# Fitting a minibinder to a strand edge and its neighboring helices

An exposed strand edge offers backbone hydrogen bonds, but a partner must also accommodate the side chains around it, here a mix of greasy and charged groups. That is the problem posed by a phage replisome organizer N-terminal domain-containing protein from Eubacteriales.

Target sequence: MADNRKYYYLKLKEGFFESDEIRILESMKDGYIYSNILLKLYLKSLRNEGRLMYRNVIPFTPEILATLVGHQVGTVEKALETFKSLDLIEILDNGAIYMMDIQNFIGKSSTEADRQREYYNKIKNEKALLGDAGGDSAA

Starting minibinder: RRRRRFTFRADPNRVTVEADNVVITFEFRSSDDGDSYFLFFSLEDDDDDDELINFAVSVFLAFFRAFRRR

Here is the predicted structure of the unmutated complex.
């Protein structure tokens, strides 16, 4: 039985949210929504090396991205314009959005995957012993 | 699935968000070189779980605000 899962992580140095770009972003009227969108886009780009694409072939449109991140299209469009003005993203020749500096924030490691797998199993065992602790915590 | 449920577990330096067979973890690590937040998740066979990712990011940002106030 092969485990074909790939484990990714996004590493944010403690000062990431103190950078000029992020402070500017979060000071805007919808700023905390924009940082929410930004992190979601980082995570969704990991499988395509920082590019926001469907199956590594078709670039996501702002309308599709809005559905994927759970915000209105107009809000996502303004977020993307803001990200581009702050050099957080770039539009590639094929139309895809690229998350700038993504290689500074991402990584893959079999060691980290093993650690995450072991921690997940520990939590499952504790949950089974403790009953419903944390169950039904729907938003 | 009959209904979609997100569960999470918060330890002092780790938050795990779970739905079905997918787990997303963020972890705060301290070291001599500085502190970092790690968001771990797994992918298999184009199984995008946008709803779980969106929830996990919202949980992370809520906990991050608490950490920033320290």
């Amino acid at each position: 039985m092969a485990d074909n899962r790939k484990y990714y992580y996004l590493k944010l140095k403690e000062g990431f949210f103190e950078s000029d770009e992020i402070r500017i972003l979060e000071s805007m009227k919808d700023g905390y929504i924009y940082s929410n969108i930004l992190l979601k886009l980082y995570l969704k780009s990991l499988r395509n090396e920082g590019r926001l694409m469907y199956r590594n072939v078709i670039p996501f449109t702002p309308e599709i991205l809005a559905t994927l991140v759970g915000h209105q299209v107009g809000t996502v469009e303004k977020a993307l314009e803001t990200f581009k003005s702050l050099d957080l993203i770039e539009i590639l020749d094929n139309g895809a959005i690229y998350m700038m500096d993504i290689q500074n924030f991402i990584g893959k490691s079999s060691t980290e995957a093993d650690r995450q797998r072991e921690y997940y199993n520990k939590i499952k065992n504790e949950k089974a012993l403790l009953g419903d602790a944390g169950g039904d915590s729907a938003a | 699935r009959r209904r979609r449920r997100f569960t999470f577990r918060a330890d002092p330096n780790r938050v795990t968000v779970e739905a079905d067979n997918v787990v997303i973890t963020f972890e705060f690590r301290s070291s001599d070189d500085g502190d970092s937040y790690f968001l771990f998740f797994s992918l298999e066979d184009d199984d995008d779980d946008d709803e779980l990712i969106n929830f996990a990011v919202s949980v992370f940002l809520a906990f991050f605000r608490a950490f920033r106030r320290r």

The 70-residue binder pairs its fourth strand with the target's strand and lays a helix alongside. Every structure and outcome here is a model's prediction, with nothing measured at the bench. Each step mutates the binder's parent sequence, the best design so far.

## The sheet and its loops

Q: Binder Glu18 only grazes target Lys127. What does phenylalanine in place of Glu18 do?

A: Predicted affinity is about unchanged, so the parent sequence stays. The ring rests against target Tyr120 and Ile123, but losses elsewhere, including binder Glu27's salt bridge, may offset that.

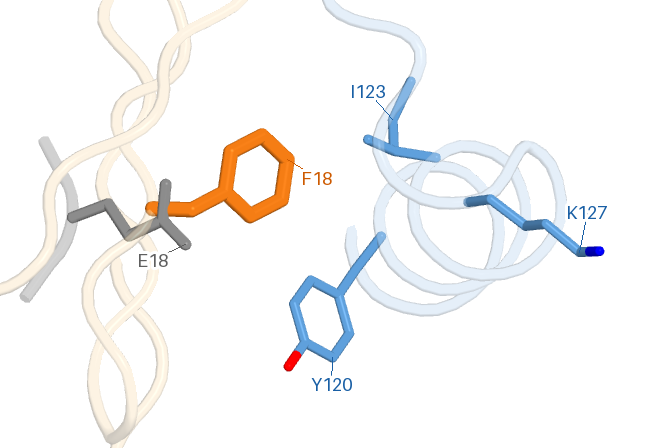
Phenylalanine (orange) in place of Glu18 (gray), with target Tyr120, Ile123 and Lys127 in blue. Each close-up shows one of several predicted models, with close polar atoms joined by dashes; a bond that most other predictions lack is treated as absent in the text.

Q: What about tyrosine in place of Phe6, valine in place of Glu18 and valine in place of Leu43? Only Leu43 has substantial contacts, pairing with target Lys6's backbone and touching Tyr8 and Arg47.

A: The prediction is roughly level, and none is kept. Binder Val18 meets target Ile123 while Val43 loosens its hold, possibly an even trade.

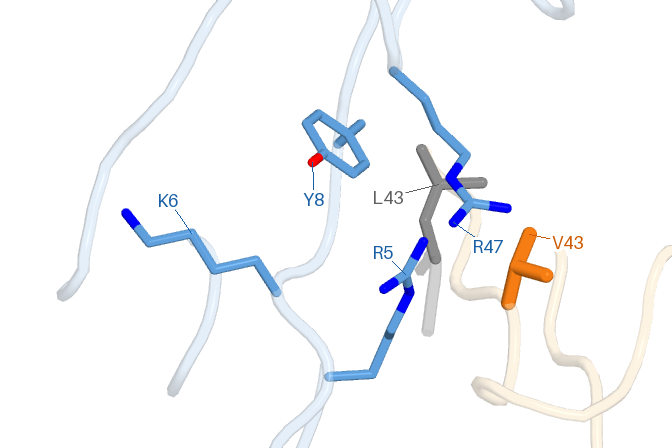
Valine in place of Leu43, with target Arg5, Lys6, Tyr8 and Arg47.

Q: Binder Val23 touches target Tyr120, Arg29 pairs with target Glu112, and Phe38 lies against target Tyr9 and Lys11. How do histidine in place of Val23, glutamine in place of Arg29 and arginine in place of Phe38 fare?

A: They come out far behind in the prediction, with no reliable binding arrangement. Lost packing and charge pairing could both contribute.

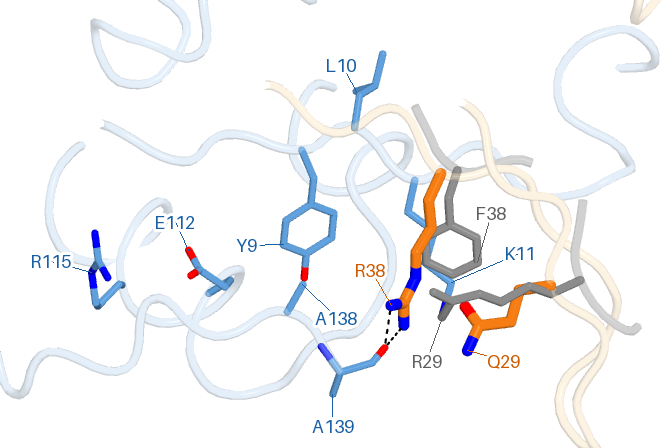
Arginine in place of Phe38 and glutamine in place of Arg29, with target residues including Tyr9, Lys11 and Glu112.

Q: Binder Phe6 has no steady partner, and Thr25 brushes target Gln116 and Tyr119. What follows from glutamine in place of each?

A: Predicted affinity decreases, and the binder's placement becomes uncertain. Such sparse contacts do not explain why.

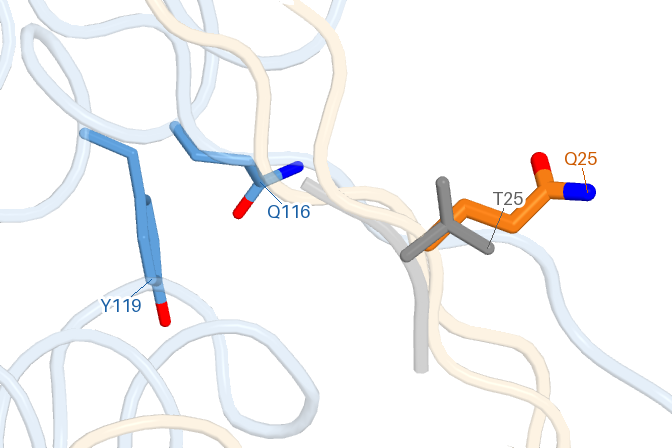
Glutamine in place of Thr25, with target Gln116 and Tyr119.

## The helix face and outlying charges

Q: Binder Val57 sits against target Leu39 and Lys40. What happens with aspartate in place of Val57?

A: The design is predicted to bind far more weakly and cannot be placed reliably. Burying a carboxylate probably costs more than the nearby lysine repays.

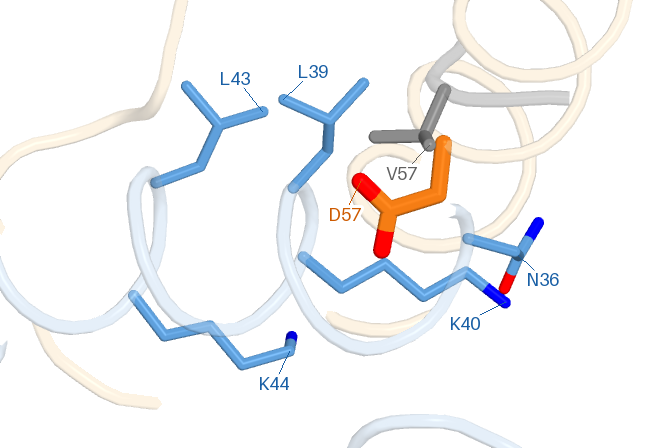
Aspartate in place of Val57, overlaid on the parent's pose, with target Leu39, Lys40 and Leu43.

Q: Binder Arg29 forms a salt bridge with target Glu112 but lies near the like-charged Arg115. How does serine in place of Arg29 compare?

A: It is a poorer predicted binder. Serine finds no lasting contact, suggesting that the attraction outweighs the repulsion in this pose.

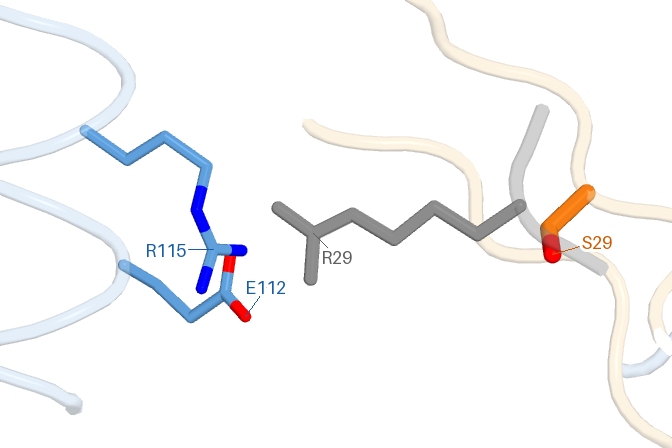
Serine in place of Arg29, with target Glu112 and Arg115.

Q: Binder Arg14 touches target Tyr119 near Arg115, while Asp45 skims target Arg47. What comes of lysine in place of Arg14 and phenylalanine in place of Asp45?

A: The predicted effect is negative. With no dependable pose and two mutations, the cause stays open.

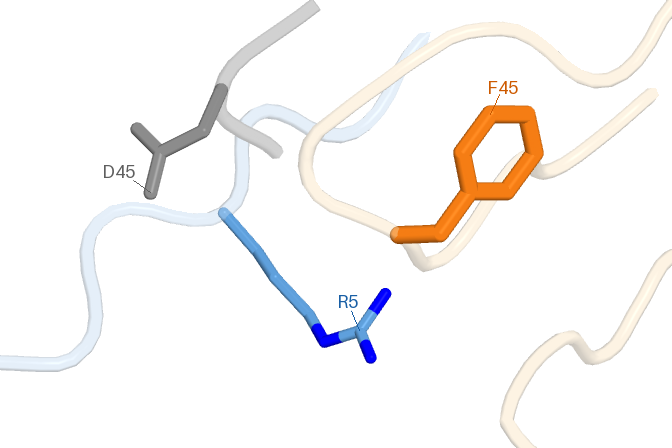
Phenylalanine in place of Asp45, overlaid on the parent's pose, with target Arg5.

## Where strand meets helix

Q: This step puts arginine in place of Phe40, valine in place of Leu43 and glutamate in place of Asp49. Phe40 contacts target Tyr9, Glu112 and Gln116, Leu43 contacts target Lys6, Tyr8 and Arg47, and Asp49 has no regular partner. What results?

A: Predicted affinity increases, and all three mutations enter the parent sequence. The pose shifts, and binder Glu49 forms salt bridges with target Lys6 and Arg47 and a hydrogen bond to Tyr8. On the binder, Val43 keeps its backbone pairing, Arg40 makes little contact, and Glu27 and Arg29 lose their salt bridges. Glutamate's longer reach may help, though it is not tested alone.

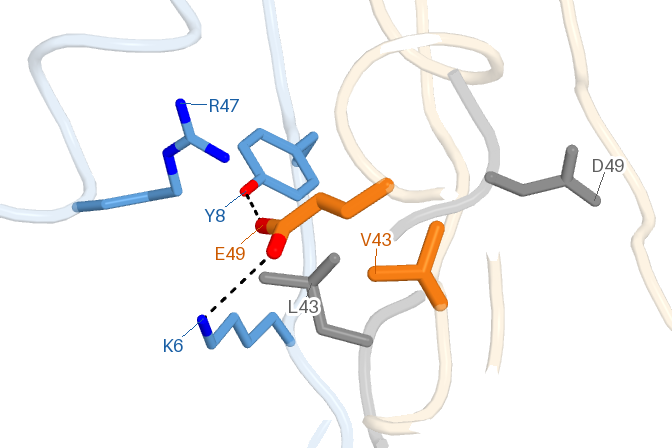
Valine in place of Leu43 and glutamate in place of Asp49, the old binder overlaid on the new pose, with target Lys6, Tyr8 and Arg47.

Q: Binder Phe38 touches target Tyr9 and Lys11, and Val57 touches target Leu39 and Lys40. What about valine in place of Phe38 with isoleucine in place of Val57?

A: Predicted binding hardly moves, and neither is kept. Those contacts persist and isoleucine also reaches target Leu43, so both sites seem to tolerate these nonpolar alternatives.

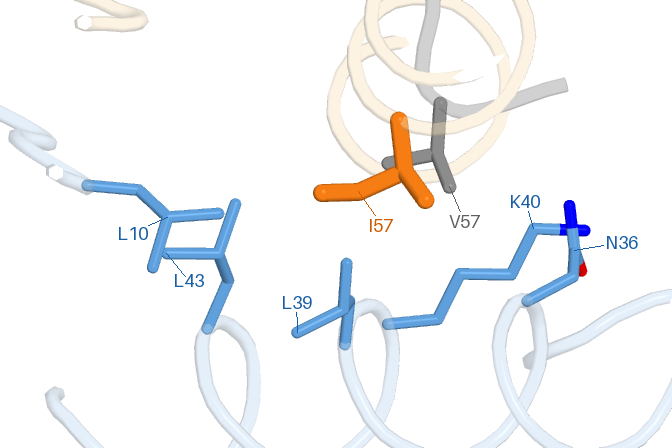
Isoleucine in place of Val57, with target Leu39, Lys40 and Leu43.

Q: Binder Glu49 engages target Lys6, Tyr8 and Arg47, while Leu61 rests on target Ser35, Asn36 and Leu39. How do glycine in place of Glu49 and valine in place of Leu61 fare?

A: The result is a far poorer predicted binder. Glycine loses those contacts, and valine touches target Phe17 instead. Missing salt bridges, altered packing and a less stable helix are all plausible causes.

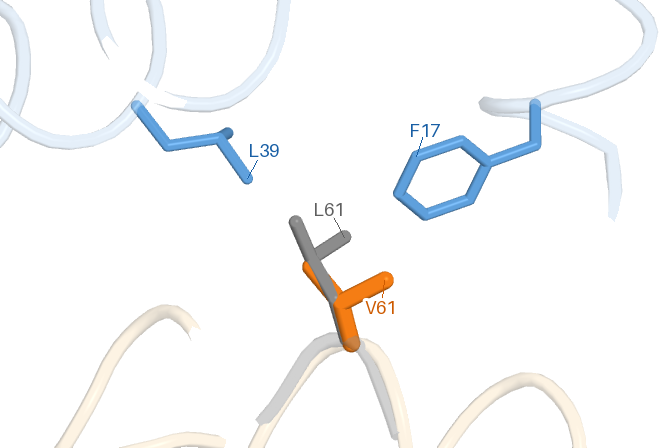
Valine in place of Leu61, the old binder overlaid on the new pose, with target Phe17 and Leu39.

Q: Binder Asp45 now lies against target Asn4. What does threonine in place of Asp45 change?

A: The prediction is about even, so aspartate stays. Threonine adds a backbone hydrogen bond with target Asn4 and touches Lys6, contacts that apparently bring little net gain.

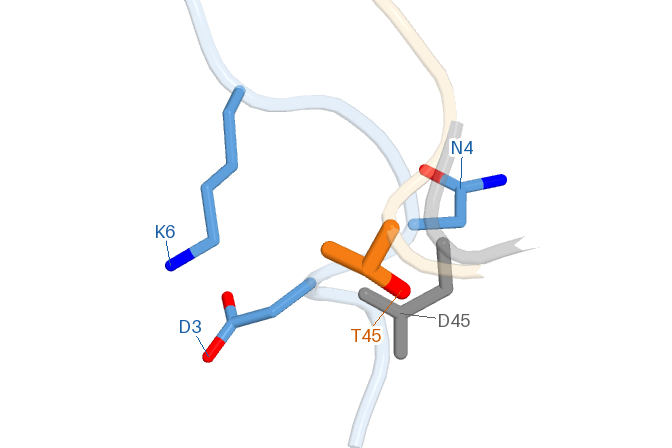
Threonine in place of Asp45, with target Asp3, Asn4 and Lys6.

Q: Binder Leu39 pairs with target Leu10, Asp50 bridges to target Lys44 and Arg47, and Arg68 grazes target Phe17. What follows from tyrosine in place of Leu39, asparagine in place of Asp50 and methionine in place of Arg68?

A: Predicted affinity decreases sharply, leaving no trustworthy pose. Crowding by tyrosine or loss of the acid could be responsible, but the mutations cannot be separated.

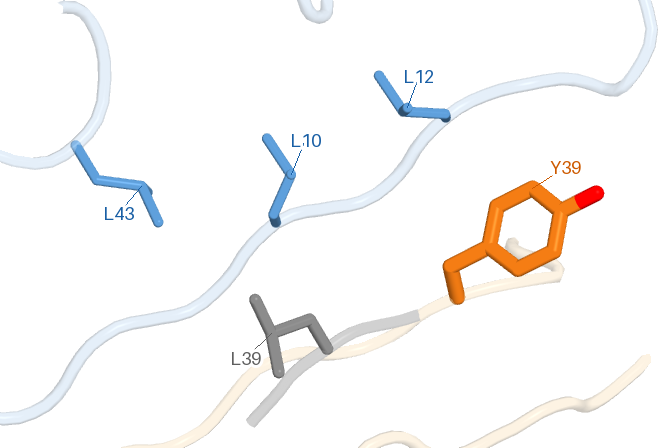
Tyrosine in place of binder Leu39, overlaid on the parent's pose, with target Leu10, Leu12 and Leu43.

## Along the helix and out to a loop

Q: Binder Ile53 nestles among target Tyr8, Leu43 and Lys44. How does methionine in place of Ile53 compare?

A: It is predicted to bind more tightly and joins the parent sequence. Methionine keeps the same neighbors, and binder Val57 gains contact with target Leu43. A flexible, unbranched chain may fit this space more comfortably.

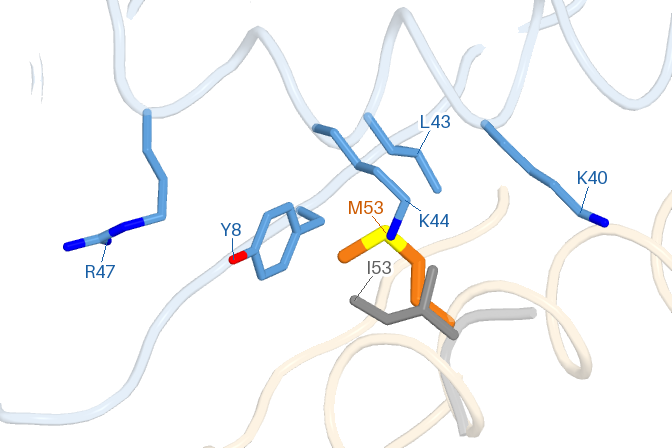
Methionine in place of Ile53, with target Tyr8, Leu43 and Lys44.

Q: With binder Val57 now against target Lys40 and Leu43, what does leucine in place of Val57 do?

A: It comes out behind in the prediction. Leucine touches target Leu39 and Lys40, while the binder's Asn54 and Ser58 each lose a contact. Since isoleucine is tolerated in an earlier pair of mutations, shape probably matters more than size.

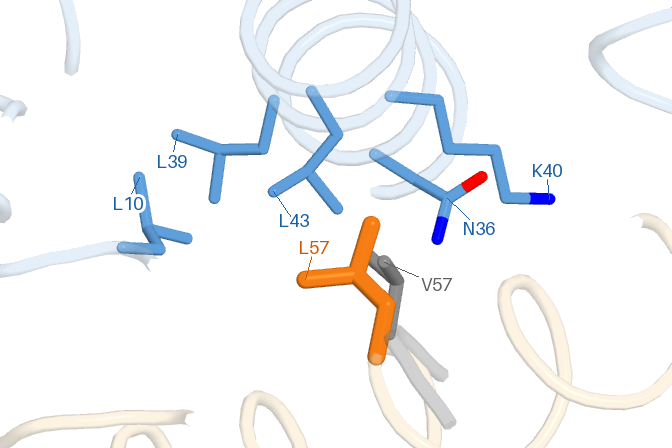
Leucine in place of Val57, with target Leu39, Lys40 and Leu43.

Q: Binder Ser58 hydrogen-bonds to target Asn36, and Phe60 covers target Leu10 and Leu12. What about aspartate in place of Ser58 and tryptophan in place of Phe60?

A: The predicted effect is positive, and both are carried forward. Aspartate keeps the hydrogen bond and adds a salt bridge to target Lys40, while tryptophan covers the same leucines with a larger ring. Either or both could account for the gain.

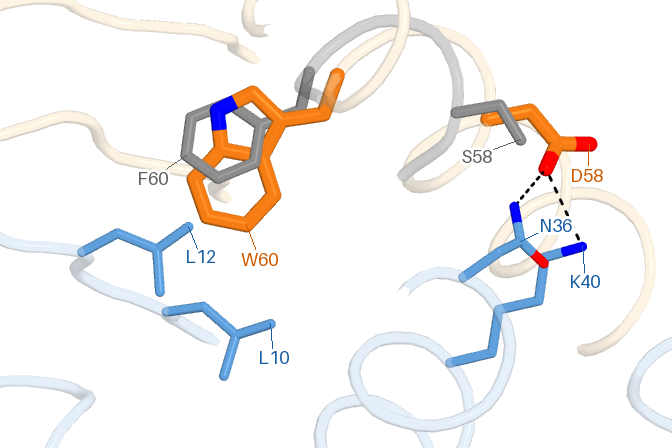
Aspartate in place of Ser58 and tryptophan in place of Phe60, with target Leu10, Leu12, Asn36 and Lys40.

Q: Binder Asp33, in a loop, has no persistent target contact. What happens with glycine in place of Asp33?

A: The design is predicted to bind far more weakly. Glycine has no partner either, and binder Asn21 loses a hydrogen bond to target Arg5. The contacts do not explain so large a drop, though a floppier loop might.

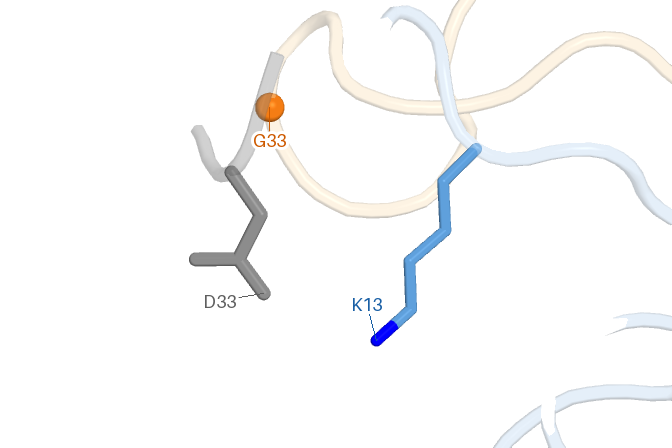
Glycine in place of Asp33, with target Lys13.

Q: Binder Asp58 engages target Asn36 and Lys40. How does leucine in place of Asp58 fare?

A: It falls far behind in the prediction, without a settled pose. Unlike serine or aspartate, leucine offers no side-chain hydrogen bond, which suggests that this position needs a polar group.

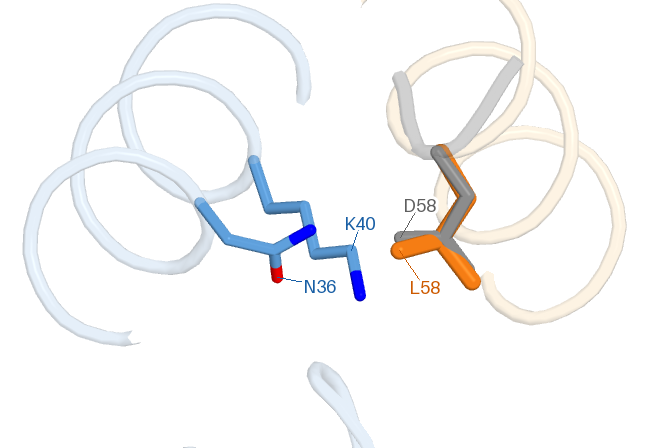
Leucine in place of Asp58, overlaid on the parent's pose, with target Asn36 and Lys40.

## The whole interface

The best design carries Arg40, Val43, Glu49, Met53, Asp58 and Trp60. It is a far better predicted binder than the start, with a confidently modelled interface.

Final sequence: RRRRRFTFRADPNRVTVEADNVVITFEFRSSDDGDSYFLRFSVEDDDDEDELMNFAVDVWLAFFRAFRRR

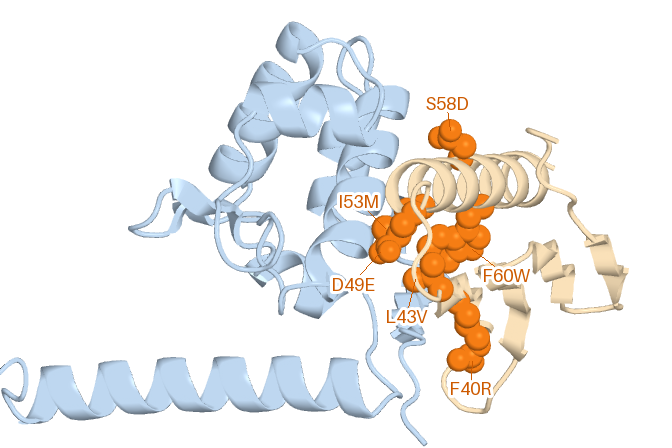
The final complex, with the target pale blue, the binder pale orange and side chains changed from the start as orange spheres.

The predictions favor a binder strand whose positions 35, 37, 39, 41 and 43 pair with the target backbone from Glu14 to Lys6, beside a helix with a nonpolar face. That face suits methionine at 53, a compact beta-branched residue at 57, an aromatic ring at 60, and hydrophobic residues at 61 and 64 near target Phe17.

Around it, the favored designs place acids at binder positions 49, 50 and 58, facing target Arg47, Lys44 and Lys40, although the evidence for 49, 50 and 60 comes from combined mutations. The predictions argue against aspartate or leucine at binder position 57, leucine at 58, and glycine in the loop at 33.